Minibinder variants against very short patch repair endonuclease

The target is very short patch repair endonuclease.

Target sequence: MSRVSQKHTEPEIIVRRFLFLNGFRYRINYKKLPGSPDIVLPKFKTVIFVHGCFWHGHKNCKLAKRPSTNTSYWYKKIDENIKRDKRKAKEINKLGWKILTIWQCQIQSKIKSEKRLSLLLKQLREYSNKVKAYEKI

Starting binder sequence: SPLKLILALEKLVEKYPFSEEEKEAVRALVLDIQSGGFDFSPYAKRFSSEEAKENARKVLLELAEMGFSKRYLEVLEQ

Here is the predicted structure of the unmutated complex.
């Protein structure tokens, strides 16, 4: 039987494991939202996109260097992803959900991932406090 | 590395006798596999012959042998 396990853990799996280990309940394949967000935390009214830097065109990023062969084809594919990402974000924001983006380059090493994922916890806790205060008013 | 994958893929679609439409099918298949796809069968009708389908499978095997992903082997096992 084939295994998904790899020496390099996929960025999305890294984020999901971190959330699980820190007691967060998350959903995937969440049908109540457009754009098929990678990770959804309904309690925090937050979606998380985990983007590969190359395919999602991360600006000013070494991992997002554009190819030098068949450029019209591959630039088009990357630009289509960027356009789709912007459209998804607008739709999700219109529904009142917060969007957090984690880029591949931010979790490429143990040190970087610890730093970025610590920030994720702060972002989720700050949003939770804001939502509670708003709902009480 | 996605850049290295694209460079290898562009060489491989020229290595075998594909029509331009078939090269596009191979590129689309590889993109689908990169996005989590498991299945060659939606692409099969985009190849003009069993030889062309077998050449597309050889491209996937070569990508797997280069170490880009085990997922290419999983598609071949169908």

All structures and effects on binding described here come from computation, and none has been measured experimentally.

1. L3E comes out ahead of the starting design in the prediction and becomes the current lead. In binder helix 1, leucine only rests against target P67. Glutamate keeps that contact and hydrogen-bonds to the side chain and backbone of target S68, which suggests that this target loop suits a polar partner. Elsewhere, binder I6 reaches target T69, binder F38 meets target S36, and binder E24 forms a salt bridge with target K77.

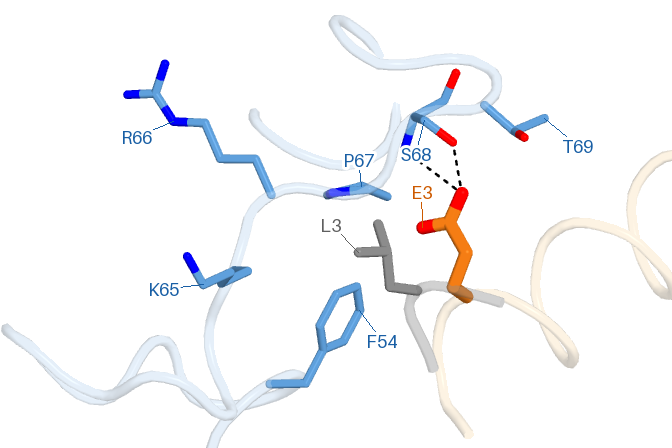
L3E, with the old side chain in gray, the new one in orange, and target residues including P67, S68 and T69 in blue. Each close-up shows one of several predicted models, with close polar atoms joined by dashes; the text follows the consensus of the predictions, so the two can differ.

2. S35N ranks worse than the current lead and is dropped. In binder helix 2, serine hydrogen-bonds to target N81 and, through its own backbone, to target H56. Asparagine keeps only the N81 bond, and binder F38 loses touch with target S36. The larger side chain may hold the binder backbone away from H56.

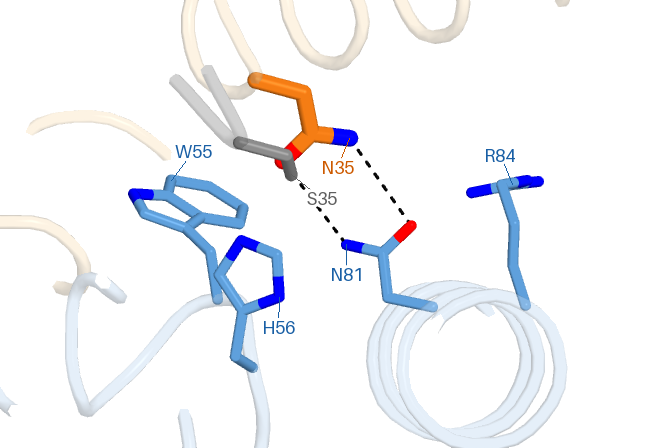
S35N beside target W55, H56, N81 and R84.

3. L31F+F38D ranks far better, and both changes are carried forward. In helix 2, binder L31 lies against target W55, W74 and K77, while phenylalanine also reaches I78 and N81, plausibly filling the space more completely. In a binder loop, D38 replaces the contacts of F38 with target N29 and S36 by a hydrogen bond to S36. Binder S35 gains side-chain contact with target H56 but loses its bond to N81. The salt bridge to target K77 and the contact of binder I6 with target T69 also go. This variant alone cannot divide the credit between the changes.

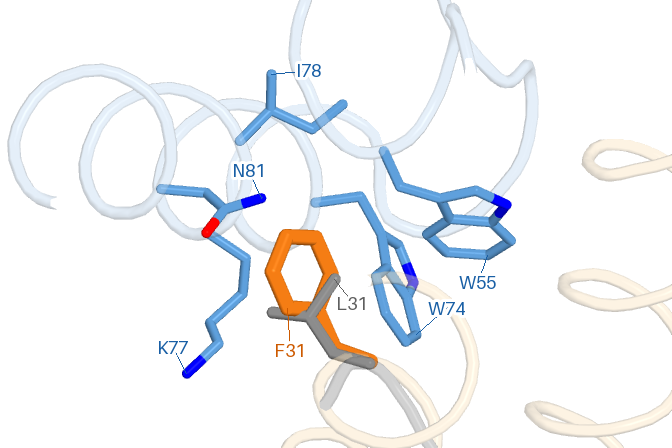
L31F among target W55, W74, K77, I78 and N81.

4. L7K ranks about level with the current lead, so leucine stays. This helix 1 side chain only grazes target T69, and lysine makes similarly faint contact with target S68 and T69. There seems to be little here for the added positive charge to engage.

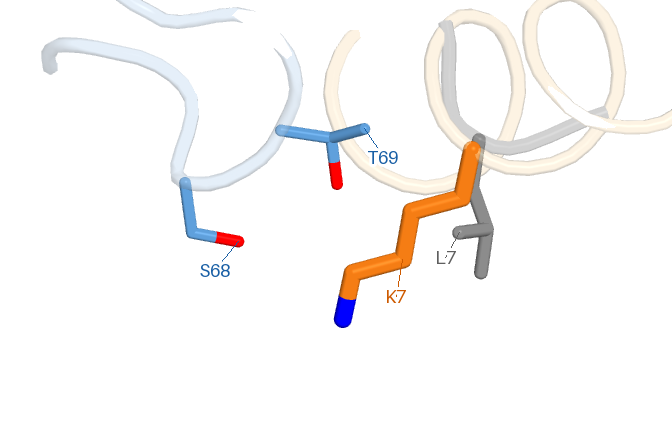
L7K near target S68 and T69.

5. E3D leaves the ranking essentially unchanged and is not kept. The shorter aspartate preserves the hydrogen bonds to the side chain and backbone of target S68 but gives up contact with P67. Binder L7 settles against target T69, while binder S35 loses side-chain contact with target H56. Keeping the S68 bonds may be why the two acids are interchangeable.

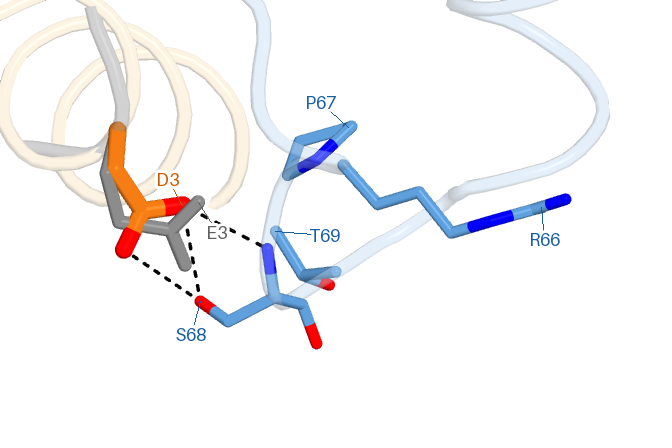
E3D alongside target R66, P67, S68 and T69.

6. F31H falls far behind in the prediction, and the current lead keeps phenylalanine. Histidine still contacts target W55, W74 and K77, but trades close packing with I78 and N81 for hydrogen bonds to N81 and the K77 backbone. Binder S35 regains its bond to target N81 and loses side-chain contact with H56. The new bonds apparently cannot make up for placing a smaller, more polar ring among largely hydrophobic neighbours.

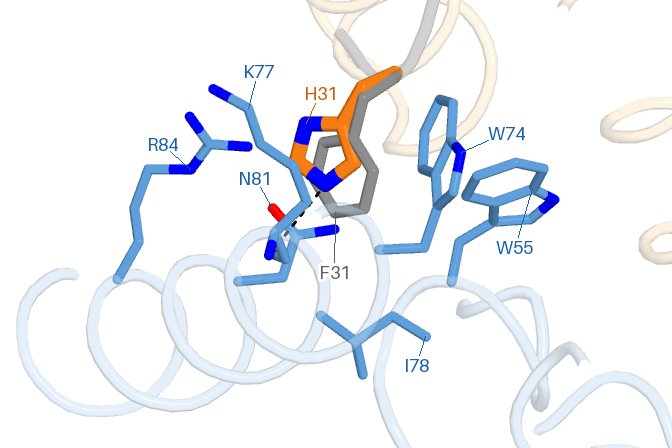
F31H with target W55, W74, K77, I78, N81 and R84.

7. E3I ranks worse and is set aside. Isoleucine touches target P67 as glutamate does, but its hydrocarbon side chain cannot hydrogen-bond to target S68. Binder E10 also loses contact with target T69. As with the starting leucine, nonpolar contact alone seems to leave the polar groups of this loop unused.

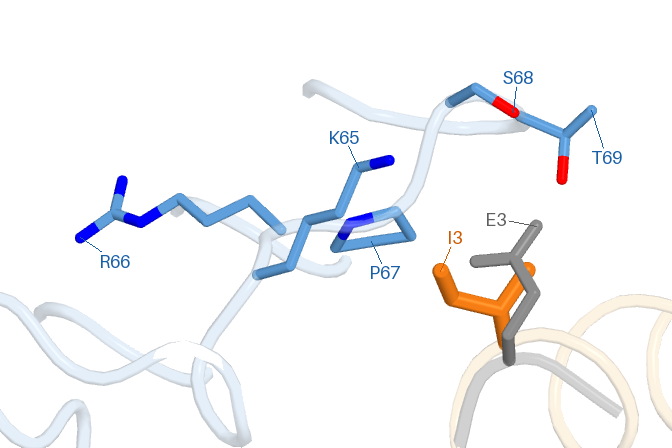
E3I next to the target loop from K65 to T69.

8. S35E comes out behind the current lead, so serine remains. Glutamate hydrogen-bonds to target H56 and N81 and still lies against H56, but the bond from the binder backbone to H56 is gone and the binder shifts on the target. Binder E3 loses its bond to the target S68 backbone, binder F31 its contact with target I78, and binder D38 its bond to target S36. Making room for the long side chain probably costs more than its new bonds return.

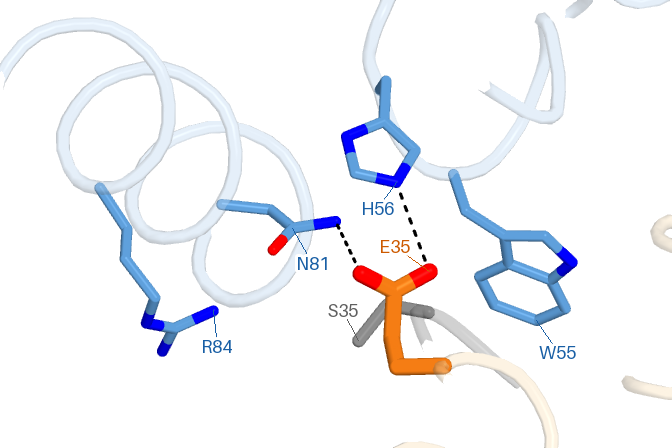
S35E near target W55, H56, N81 and R84.

9. With E3N, the variant ranks better and takes over as the current lead. Asparagine retains contact with target P67 and a hydrogen bond to the S68 backbone, fits against S68, and adds a bond to the R66 backbone. Its own backbone also bonds to S68. An amide can donate hydrogen bonds as well as accept them, which may suit exposed loop backbone better than a carboxylate does. Binder L7 gains contact with target T69, while binder I6 leaves target P67.

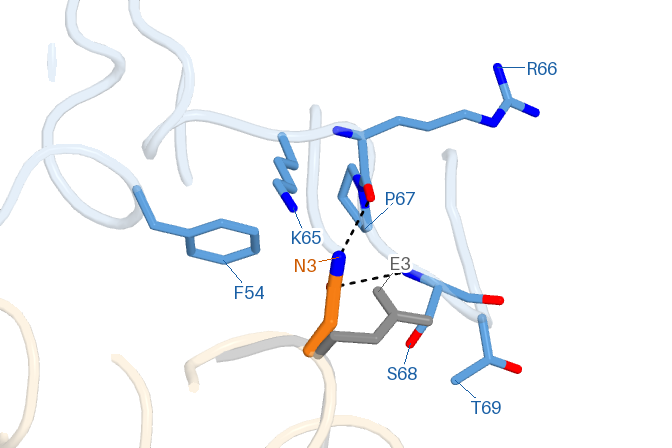
E3N with target F54 and the loop from K65 to T69.

10. Q34G+S35T ranks far worse, and neither change is kept. In helix 2, binder Q34 lies against target W55 and hydrogen-bonds to it, whereas glycine offers only a backbone bond. Binder T35 touches W55 but lacks serine's contact and backbone bond with target H56. The binder moves, separating its P2 from target W55 and loosening the hold of its N3 on target R66 and S68, though its I6 regains target P67. The missing glutamine side chain, glycine's flexibility or threonine's branching could each contribute.

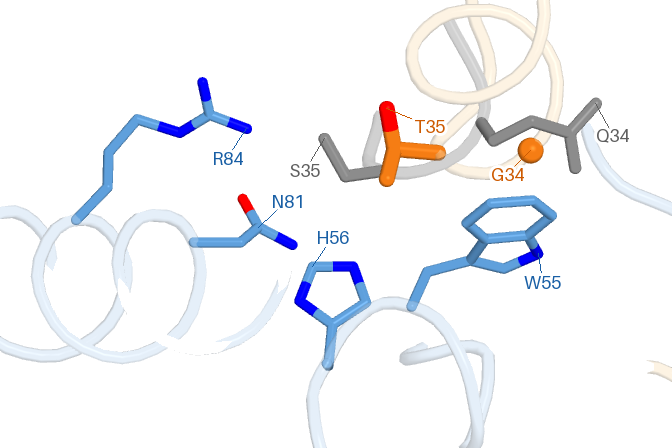
Q34G+S35T beside target W55, H56, N81 and R84.

11. P2F puts the variant far behind in the prediction, so proline is retained. At the start of helix 1, proline sits against target F54 and W55. Phenylalanine touches both and extends to target Q104, but the binder is displaced. Its I6 picks up target P67, while its N3 loses the bond to the target R66 backbone and its close fit with S68. The ring is probably too bulky for the existing arrangement.

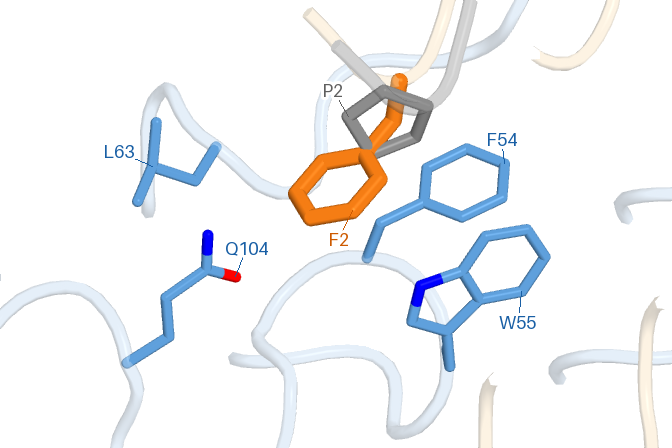
P2F among target F54, W55, L63 and Q104.

12. F31L, a return to the starting residue, ranks far worse and is discarded. Leucine holds on to target W55, W74 and K77 but falls short of I78 and N81. Gains elsewhere do not compensate: binder N3 meets target F54, binder E24 forms a salt bridge with target K77, and binder S35 bonds to target N81. Because binder D38 stays in place, this variant isolates the value of F31, which likely lies in its broader hydrophobic surface.

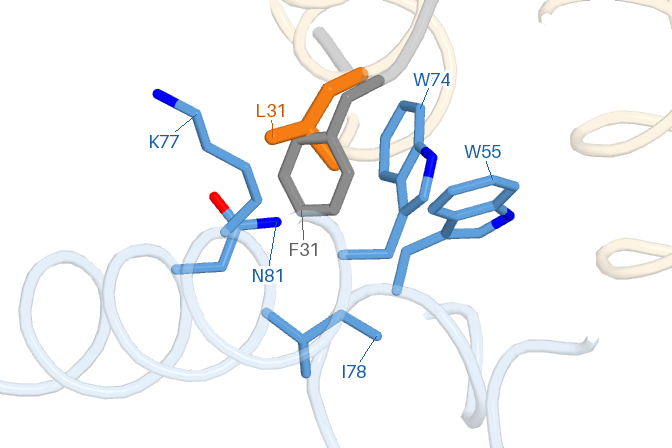
F31L with target W55, W74, K77, I78 and N81.

13. R27I+S35D comes out far behind, leaving the current lead in place. Before these helix 2 changes, binder R27 lies along target Y73 and W74, and binder S35 engages target H56. The variant cannot be placed reliably on the target, so there are no new contacts to explain the result, and neither change can be singled out.

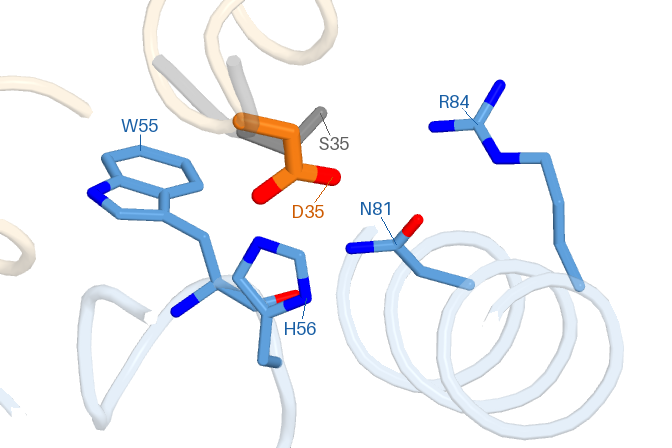
S35D, with the variant laid onto the earlier design's pose, near target W55, H56, N81 and R84.

14. L7E+A56V makes no appreciable difference to the ranking and is not carried forward. Binder L7 contacts target S68 and T69, while glutamate touches only S68 and hydrogen-bonds to it, perhaps an even trade. Binder position 56, in helix 4, has no consistent contact with the target as either alanine or valine.

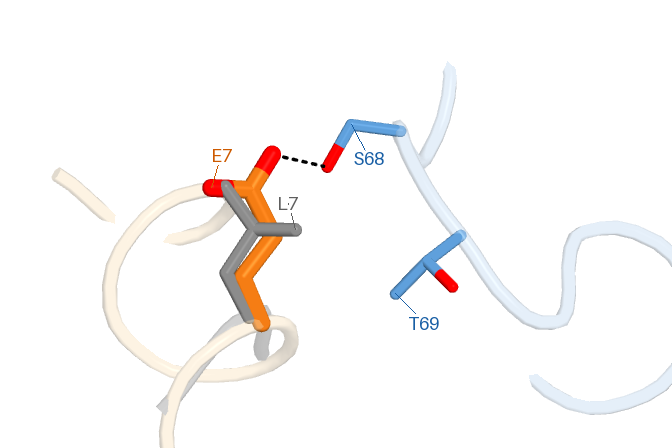
L7E beside target S68 and T69.

15. N3W ranks far worse than the current lead, which keeps asparagine. Tryptophan spreads over target F54, P67 and T71 but makes none of the hydrogen bonds to R66 and S68. Binder L7 and E10 both lose target T69, and binder E10 also loses its bond to target N70. A large nonpolar surface again appears to be a poor substitute for hydrogen bonding to this loop.

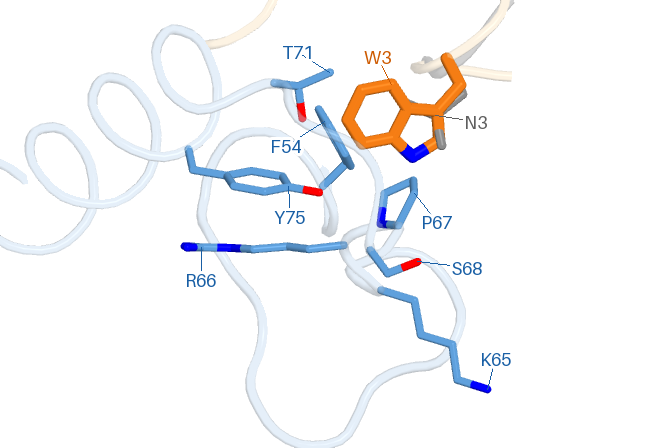
N3W with target F54, R66, P67, S68, T71 and Y75.

16. R71Q comes out roughly even, and arginine stays. From binder helix 5, arginine only brushes target E10, and glutamine is just as lightly in touch with target H8 and T9. Although the binder shifts, this position seems too peripheral for the exchange to matter.

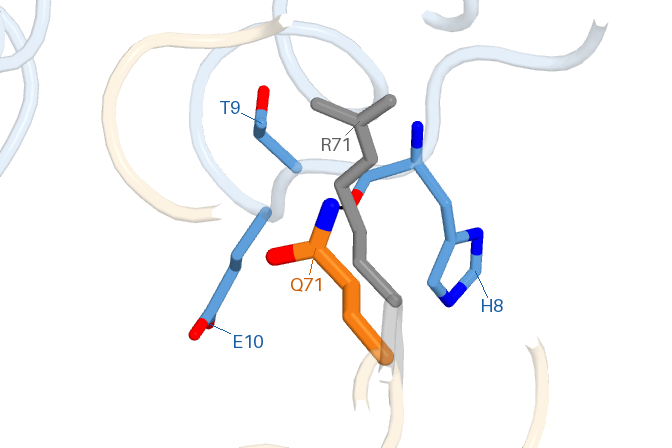
R71Q near target H8, T9 and E10.

17. S35N, now made on a binder carrying N3, F31 and D38, lands far behind in the prediction and is not kept. Asparagine hydrogen-bonds to target N81 but gives up both the backbone bond and the side-chain contact with target H56. Binder E24 loses its bond to target Y73, while binder N3 gains contact with target F54. As in variant 2, bonding to N81 does not seem to replace a close approach to H56.

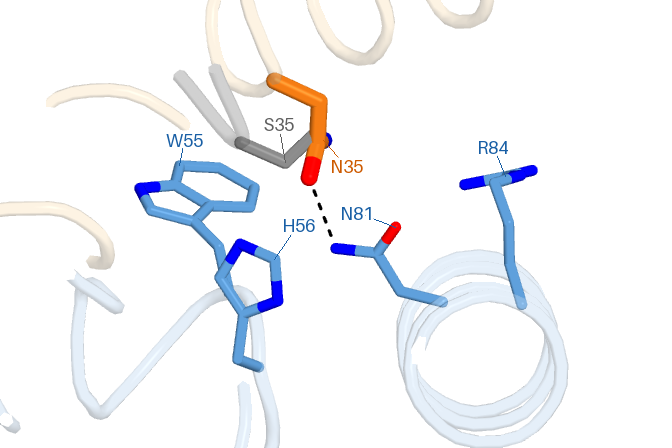
S35N alongside target W55, H56, N81 and R84.

The best design overall is variant 9, which differs from the start by L3N+L31F+F38D. It ranks far better than the starting design, and its interface is predicted with confidence.

Final binder sequence: SPNKLILALEKLVEKYPFSEEEKEAVRALVFDIQSGGDDFSPYAKRFSSEEAKENARKVLLELAEMGFSKRYLEVLEQ

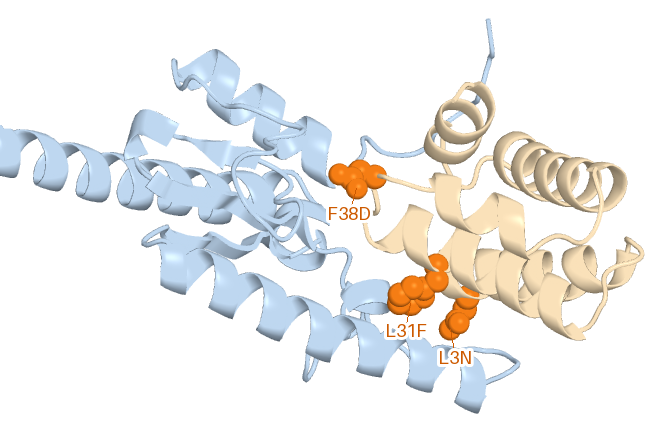
The whole final complex, with the target in pale blue, the binder in pale orange and the side chains that differ from the start as orange spheres.

The predictions favor a binder that covers target F54, W55 and W74 with hydrophobic side chains and offers hydrogen bonds around them. Binder position 31 does best with phenylalanine, which also reaches target I78 and N81. Position 3 favors a polar side chain that bonds to the target loop around S68, with asparagine ahead of the acids. Position 35 favors the small serine, with its backbone bonded to target H56, and position 2 favors compact proline over phenylalanine.

Binder L5, I6 and L9 complete the modelled hydrophobic face, supported by binder E10, E24, R27, Q34 and D38, though no variant isolates their contributions. Positions 7, 56 and 71 tolerate the changes tried. The predictions argue against leucine or histidine at 31, hydrophobic residues at 3, a bulky ring at 2 and larger side chains at 35, even where these bring new contacts or hydrogen bonds.